The starting design is a 90-residue minibinder that lays its second and third helices against a bacterial DUF302 domain-containing protein.

Target: MTPSGLTILPSSDGFEATLQRLERKIAERGVPLLARIDHAESASIVGLSMPPTTLLIFGDARVGTPLMQARPTIAIDLPLKMLVWNDAAGQTLVGYNDPVWLVERHGGLGALNDNLARIGALLSDLARTAAGRDKASD

Starting design: STKLTPEEKKKIEEYLKRKRNRPVRWWAERVSKFGEQVAAGELSDEEFEKKLKALRKNLRNEIKSYKNDPEAREMLEIIFRFLERIGKAR

Binder helix 2 runs from the acidic target residues D38 and E41 across S49, P51 and P52 to the A88–G90 turn. Helix 3 meets that same turn and continues to target D13–A17, where a helix begins. All structures and binding effects here are computed predictions and may be mistaken. Mutations always refer to the binder, and each variant is compared with the template, the best design up to that point.

## Variant 1: R22S+N58Y

R22 forms salt bridges with target D38 and E41. N58 hydrogen-bonds to the target's A89 backbone and rests against G90 and Q91. The mutant shows enhanced predicted binding and becomes the template.

S22 meets target P52, Y58 covers A89–Q91, and binder R20 and R25 take over contact with E41. A broad ring plausibly suits a turn with such small side chains, though neither mutation is tested alone.

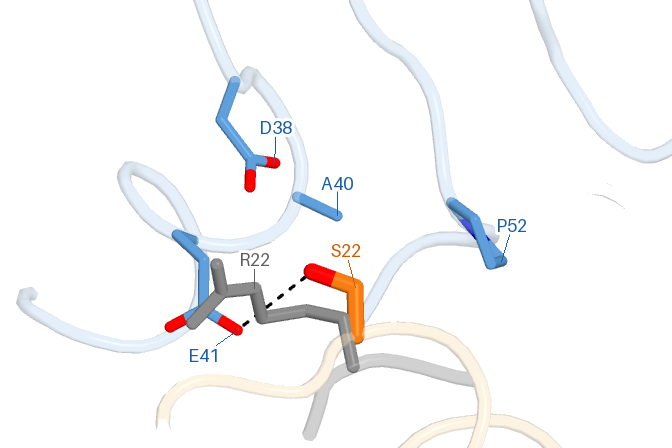
R22S beside target D38, A40, E41 and P52, with the old side chain gray, the new one orange and target residues blue. The close-ups each come from a single predicted structure, whose polar contacts are dashed; the text follows the consensus of the predictions, so the two can differ.

## Variant 2: R30Y+L55I

R30 hydrogen-bonds to the backbone of target A88, and L55 grazes A89. With these mutations in place, predicted engagement is far worse than the template's.

No reliable binding arrangement emerges. Tyrosine may fail to reproduce arginine's backbone bond, but the branched isoleucine could also be responsible.

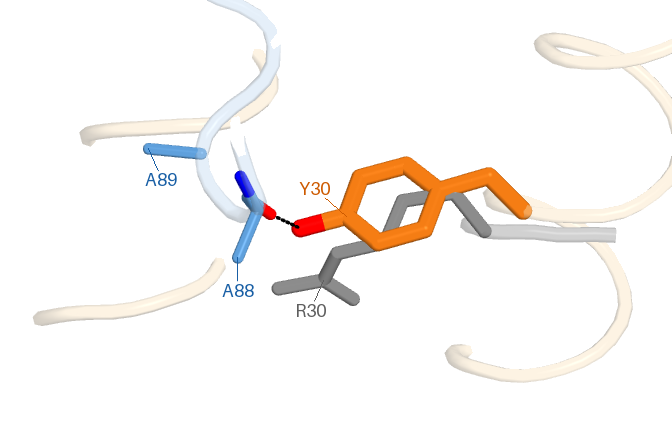
R30Y with target A88 and A89.

## Variant 3: E62D+Y66W

E62 hydrogen-bonds to the backbone of target F15 and E16, while Y66 leans on E16. Swapping in this pair is expected to leave a much weaker binder.

D62 keeps the F15 bond and finds target N86, but loses the E16 bond and its close fit against G14 and F15. W66 still touches E16. The shorter acid probably reaches the exposed amides at the helix start less well, although tryptophan may share the cost.

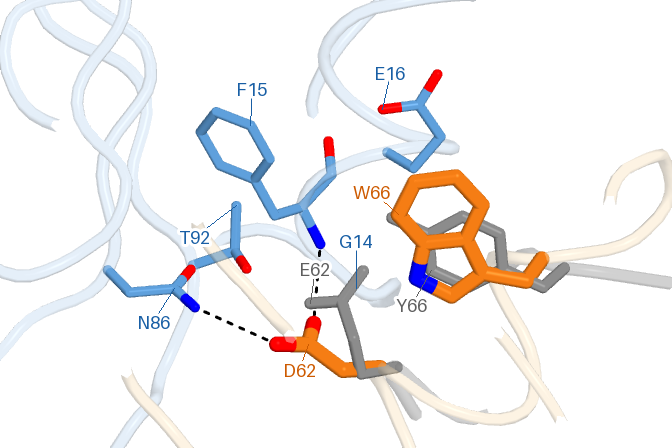
E62D+Y66W among target G14, F15, E16, N86 and T92.

## Variant 4: Y58K

Y58 covers target A89–Q91. The variant is modelled as a severely compromised binder.

Its position on the target becomes uncertain. A slender, flexible lysine presumably cannot replace the ring's flat surface.

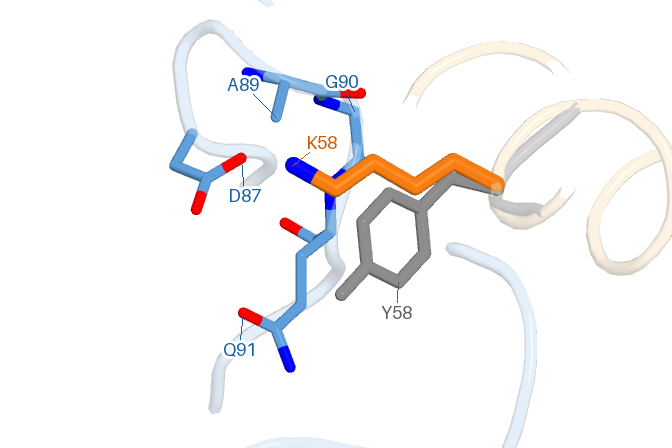
Y58K laid onto the template's pose, near target D87, A89, G90 and Q91.

## Variant 5: Y58Q

The tyrosine over target A89–Q91 now becomes glutamine. Predicted binding is greatly diminished.

Again there is no dependable placement. Since glutamine is neutral, the missing ring seems a better explanation than lysine's charge alone.

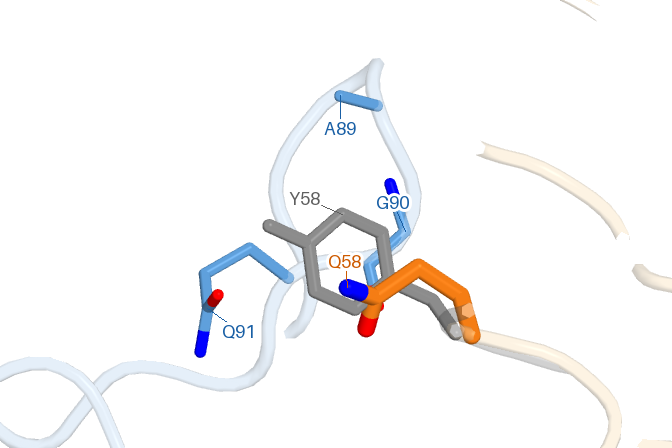
Y58Q with target A89, G90 and Q91.

## Variant 6: R25H+Y66H

R25 forms a salt bridge with target E41 and a hydrogen bond with S44, and Y66 touches E16. With both histidines in place, the target is predicted to be engaged far less well.

The complex is too uncertain to read. Histidine, shorter than arginine and mostly uncharged, is probably a poor partner for E41, but the change at 66 may matter too.

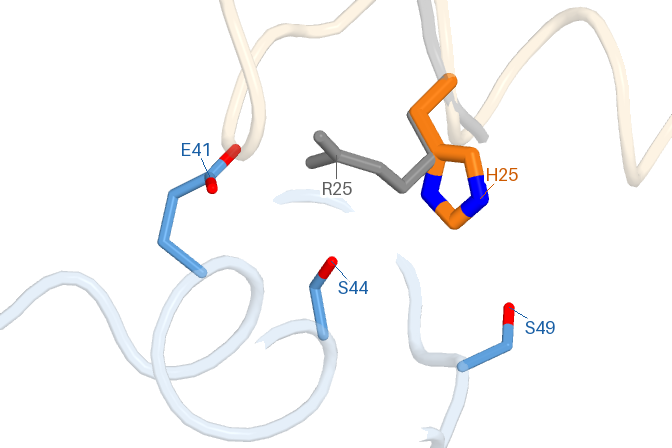
R25H laid onto the template's pose, beside target E41, S44 and S49.

## Variant 7: P23S

P23 sits against target F15 and P52. Swapping in serine gives a stronger predicted binder, which becomes the template.

S23 only brushes those residues, so added contact does not explain the gain. Removing proline's backbone constraint may let helix 2 settle more comfortably.

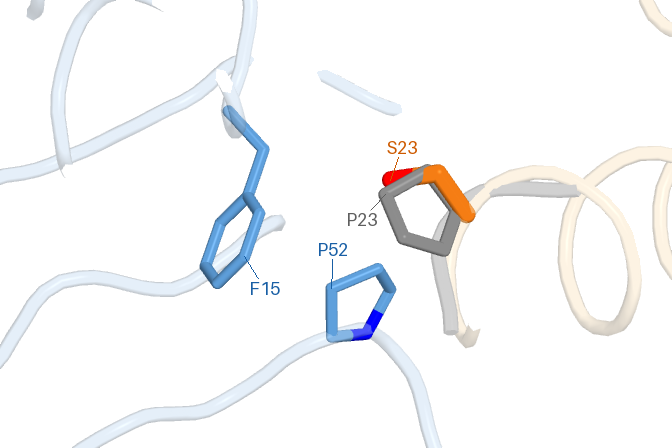
P23S with target F15 and P52.

## Variant 8: S23G+R30Q

S23 lightly meets target F15 and P52, and R30 bonds to the A88 backbone. The variant is computed to be a badly compromised binder.

G23 just reaches P52, and Q30 skims A88 without the bond. Binder S22 also leaves P52, and R25 loses its bond to target S44. Glutamine's shorter reach and glycine's flexibility could each loosen helix 2.

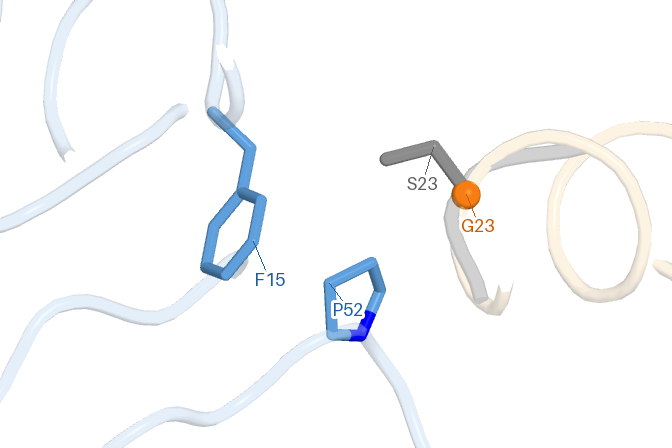
S23G with target F15 and P52.

## Variant 9: Y58H+S65D

Y58 covers target A89–Q91, and in this template S65 hydrogen-bonds to the backbone of G14 and A17 while touching E16. The mutant's predicted binding is sharply diminished.

No trustworthy complex forms. Histidine offers a smaller, more polar ring, and aspartate brings negative charge near target D13 and E16. Either could account for the loss.

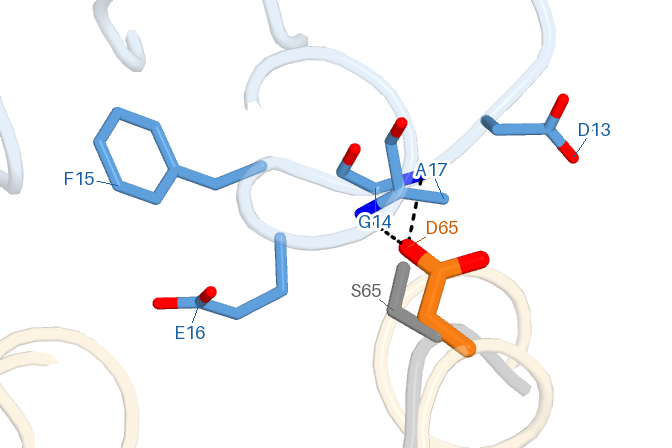
S65D beside target D13–A17.

## Variant 10: L55F+S65G

L55 makes only glancing contact with target A89, while S65 bonds to the G14 and A17 backbone. With this pair in place, predicted engagement is better, and the variant becomes the template.

F55 rests properly against A89, whereas G65 gives up the bonds and only skirts E16 and A17. The larger ring may fill space beside the turn, and glycine may ease a close approach. Their contributions cannot be separated.

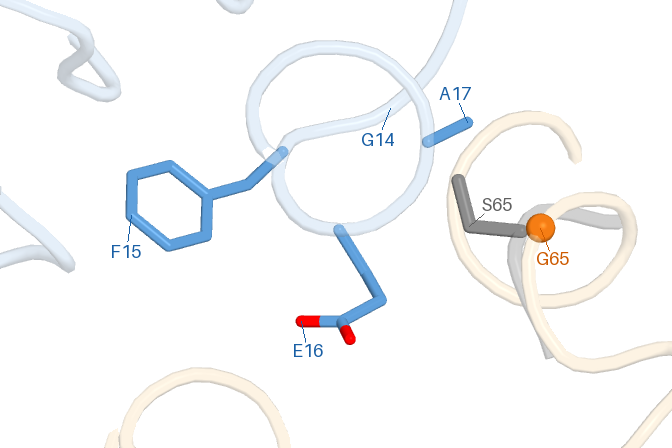
S65G beside target G14–A17.

## Variant 11: R20H

R20, in a binder loop, lies against target E41. Swapping in histidine is expected to leave an about equally good binder, so the template stays.

H20 keeps that contact, although binder R25 loses its bond to target S44. A full positive charge appears unnecessary at 20.

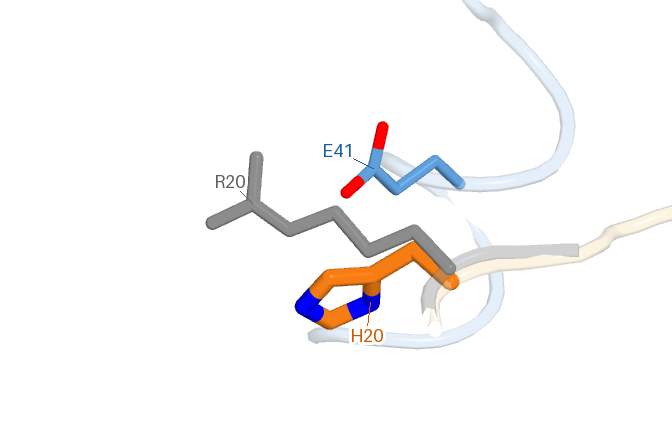
R20H with target E41.

## Variant 12: R20Y+Y66R

R20 touches target E41, and Y66 touches E16. The variant is modelled as a compromised binder.

Y20 adds hydrogen bonds to target D38 and the E41 backbone. R66 stays against E16, with no salt bridge despite their opposite charges. The contacts do not explain the decline, a reminder that added bonds need not improve a design.

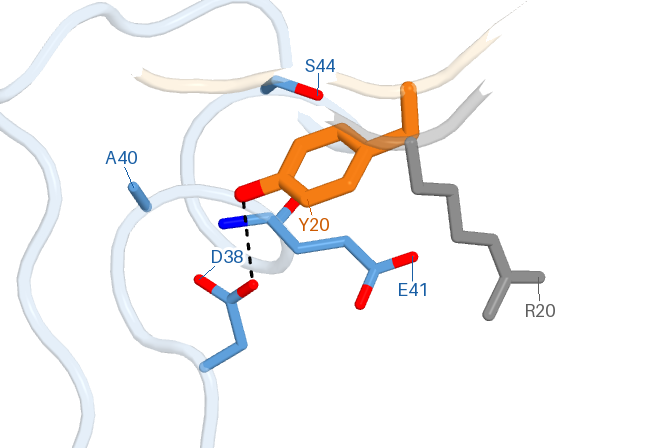
R20Y among target D38, A40, E41 and S44.

## Variant 13: S23N

S23 sits at the edge of contact with target F15 and P52. The mutant shows diminished predicted binding.

N23 presses against P52, while binder S22 loses its own contact there. The bulkier amide may nudge its neighbour away, suggesting that room is limited.

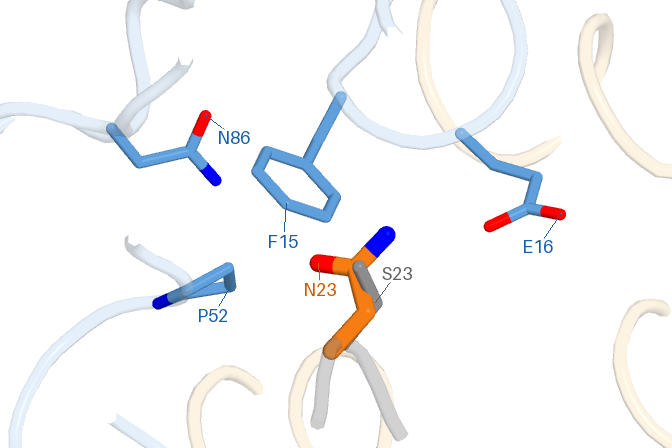
S23N near target F15, E16, P52 and N86.

## Variant 14: N61D+E62R

N61 grazes target S12–G14, and E62 bonds to the F15 and E16 backbone. With these mutations in place, predicted engagement is far worse.

The binder finds no convincing position. Arginine cannot accept hydrogen bonds from backbone amides as glutamate does, and D61 may add repulsion from target D13.

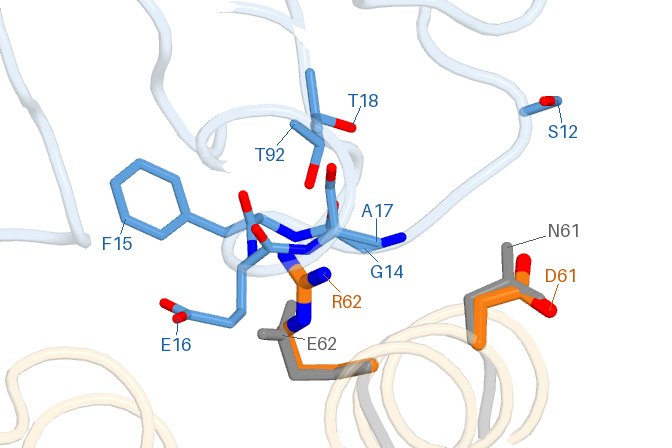
N61D+E62R laid onto the template's pose, near target S12, G14–T18 and T92.

## Variant 15: E29K+E62Q

E29 hydrogen-bonds to target S49, and E62 to the F15 and E16 backbone. Swapping in this pair leaves a much weaker predicted binder.

The placement is unreliable. Glutamine keeps glutamate's length but lacks the negative charge that suits a helix start, while lysine reverses the charge facing S49. Either or both may be at fault.

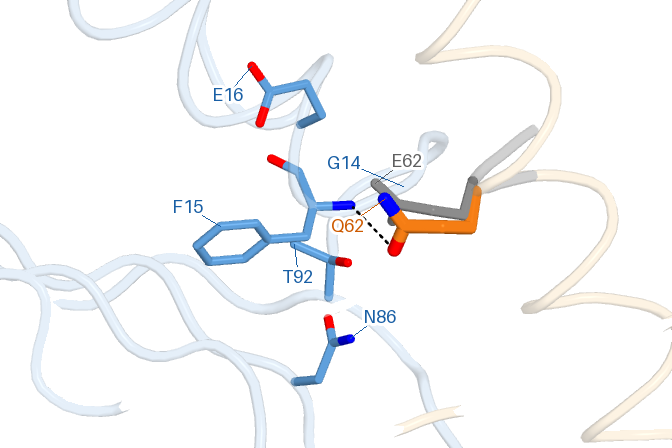
E62Q among target G14, F15, E16, N86 and T92.

## Variant 16: S23N+W27L

S23 brushes target F15 and P52, and W27 lies over G90. The variant is computed to be a severely compromised binder.

No well-defined complex results. S23N alone costs less on the same template, so W27L probably adds to the damage. Leucine may cover the exposed glycine backbone less well than a flat indole does.

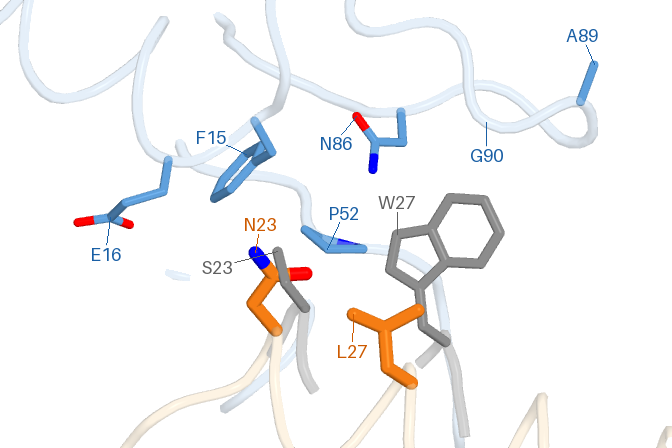
S23N+W27L with target F15, E16, P52, N86, A89 and G90.

## Variant 17: Y58R

Y58 spans target A89–Q91. The mutant's predicted binding is diminished.

R58 keeps G90 and Q91 and hydrogen-bonds to the latter, but loses A89. Its flat guanidinium may partly imitate a ring. The decline is milder than with lysine or glutamine, though those were tried on an earlier template.

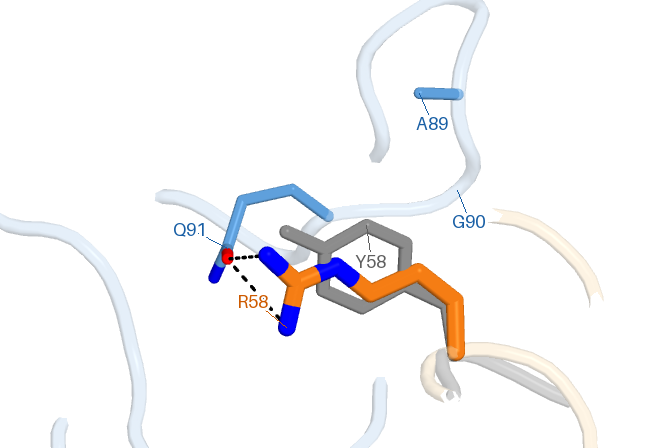
Y58R with target A89, G90 and Q91.

## Variant 18: A54K+K57E

A54 just reaches target A89, and K57 has no lasting contact. With this pair in place, the target is predicted to be engaged about as well, and the template is kept.

K54 still only skims A89, and E57 stays clear. Both positions seem peripheral enough to tolerate these charge changes.

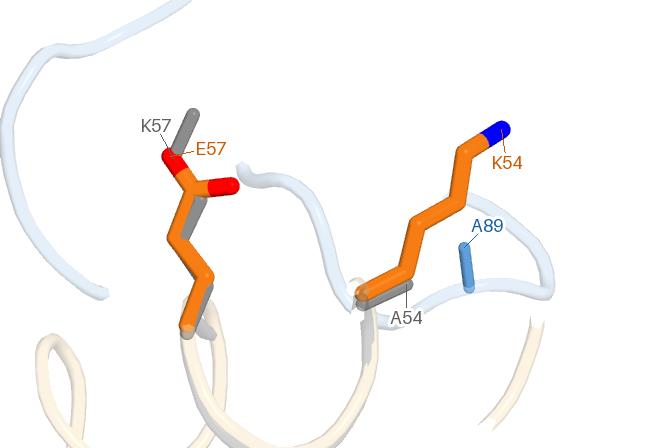
A54K+K57E near target A89.

## Variant 19: E62D

E62 fits against target G14 and F15 and bonds to the F15 and E16 backbone. Swapping in aspartate is expected to leave a weaker binder.

D62 retains only the F15 bond. Charge is unchanged, so the shorter reach is the likely cause.

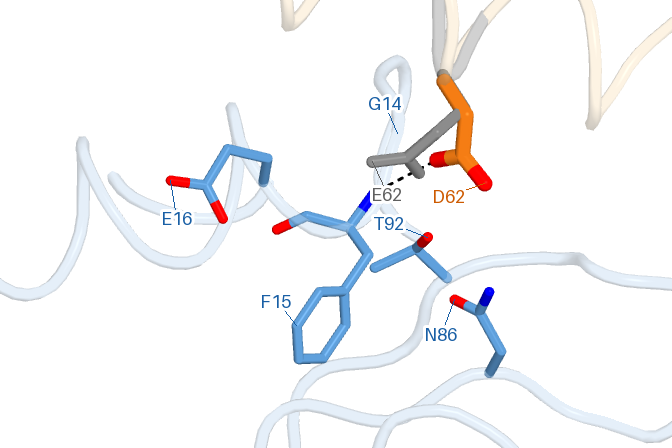
E62D among target G14, F15, E16, N86 and T92.

## What this target wants

The best design is variant 10, carrying R22S+P23S+L55F+N58Y+S65G. It is predicted to bind far better than the start, with a confidently modelled interface.

Final design: STKLTPEEKKKIEEYLKRKRNSSVRWWAERVSKFGEQVAAGELSDEEFEKKLKAFRKYLRNEIKGYKNDPEAREMLEIIFRFLERIGKAR

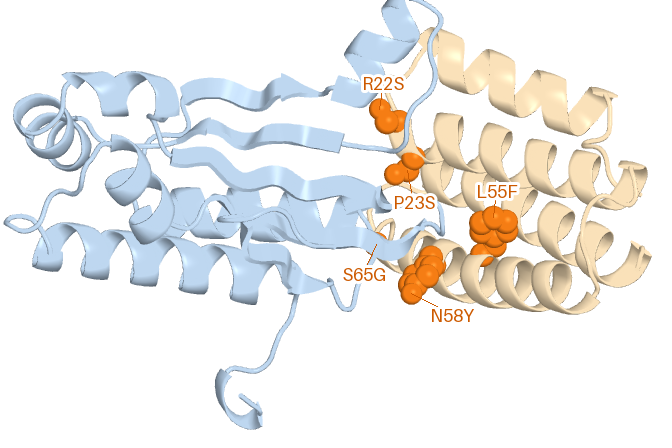
The final complex, with the target pale blue, the binder pale orange and side chains that differ from the start as orange spheres.

The predictions favor aromatic cover of the target's A88–Q91 turn by binder W26, W27, F55 and Y58. Tyrosine at 58 has the clearest support, beating lysine, glutamine and arginine as single mutations. W26, which also reaches target P51 and P52, is never varied.

They also favor glutamate at 62, long enough to reach the backbone of target F15 and E16. Binder R25, E29 and R30 supply hydrogen bonds to target S44, S49 and the A88 backbone, and Y66 rests on E16. These four look worth keeping, although each is changed only in unfavorable pairs.

Small side chains fit at 22, 23 and 65, with serine at 23 preferred over proline or asparagine on its own evidence. Histidine at 20 and the charge changes at 54 and 57 are tolerated. The predictions argue against trading the rings over the turn for flexible side chains, shortening the acid at 62, crowding position 23, or judging a mutation by its new hydrogen bonds alone.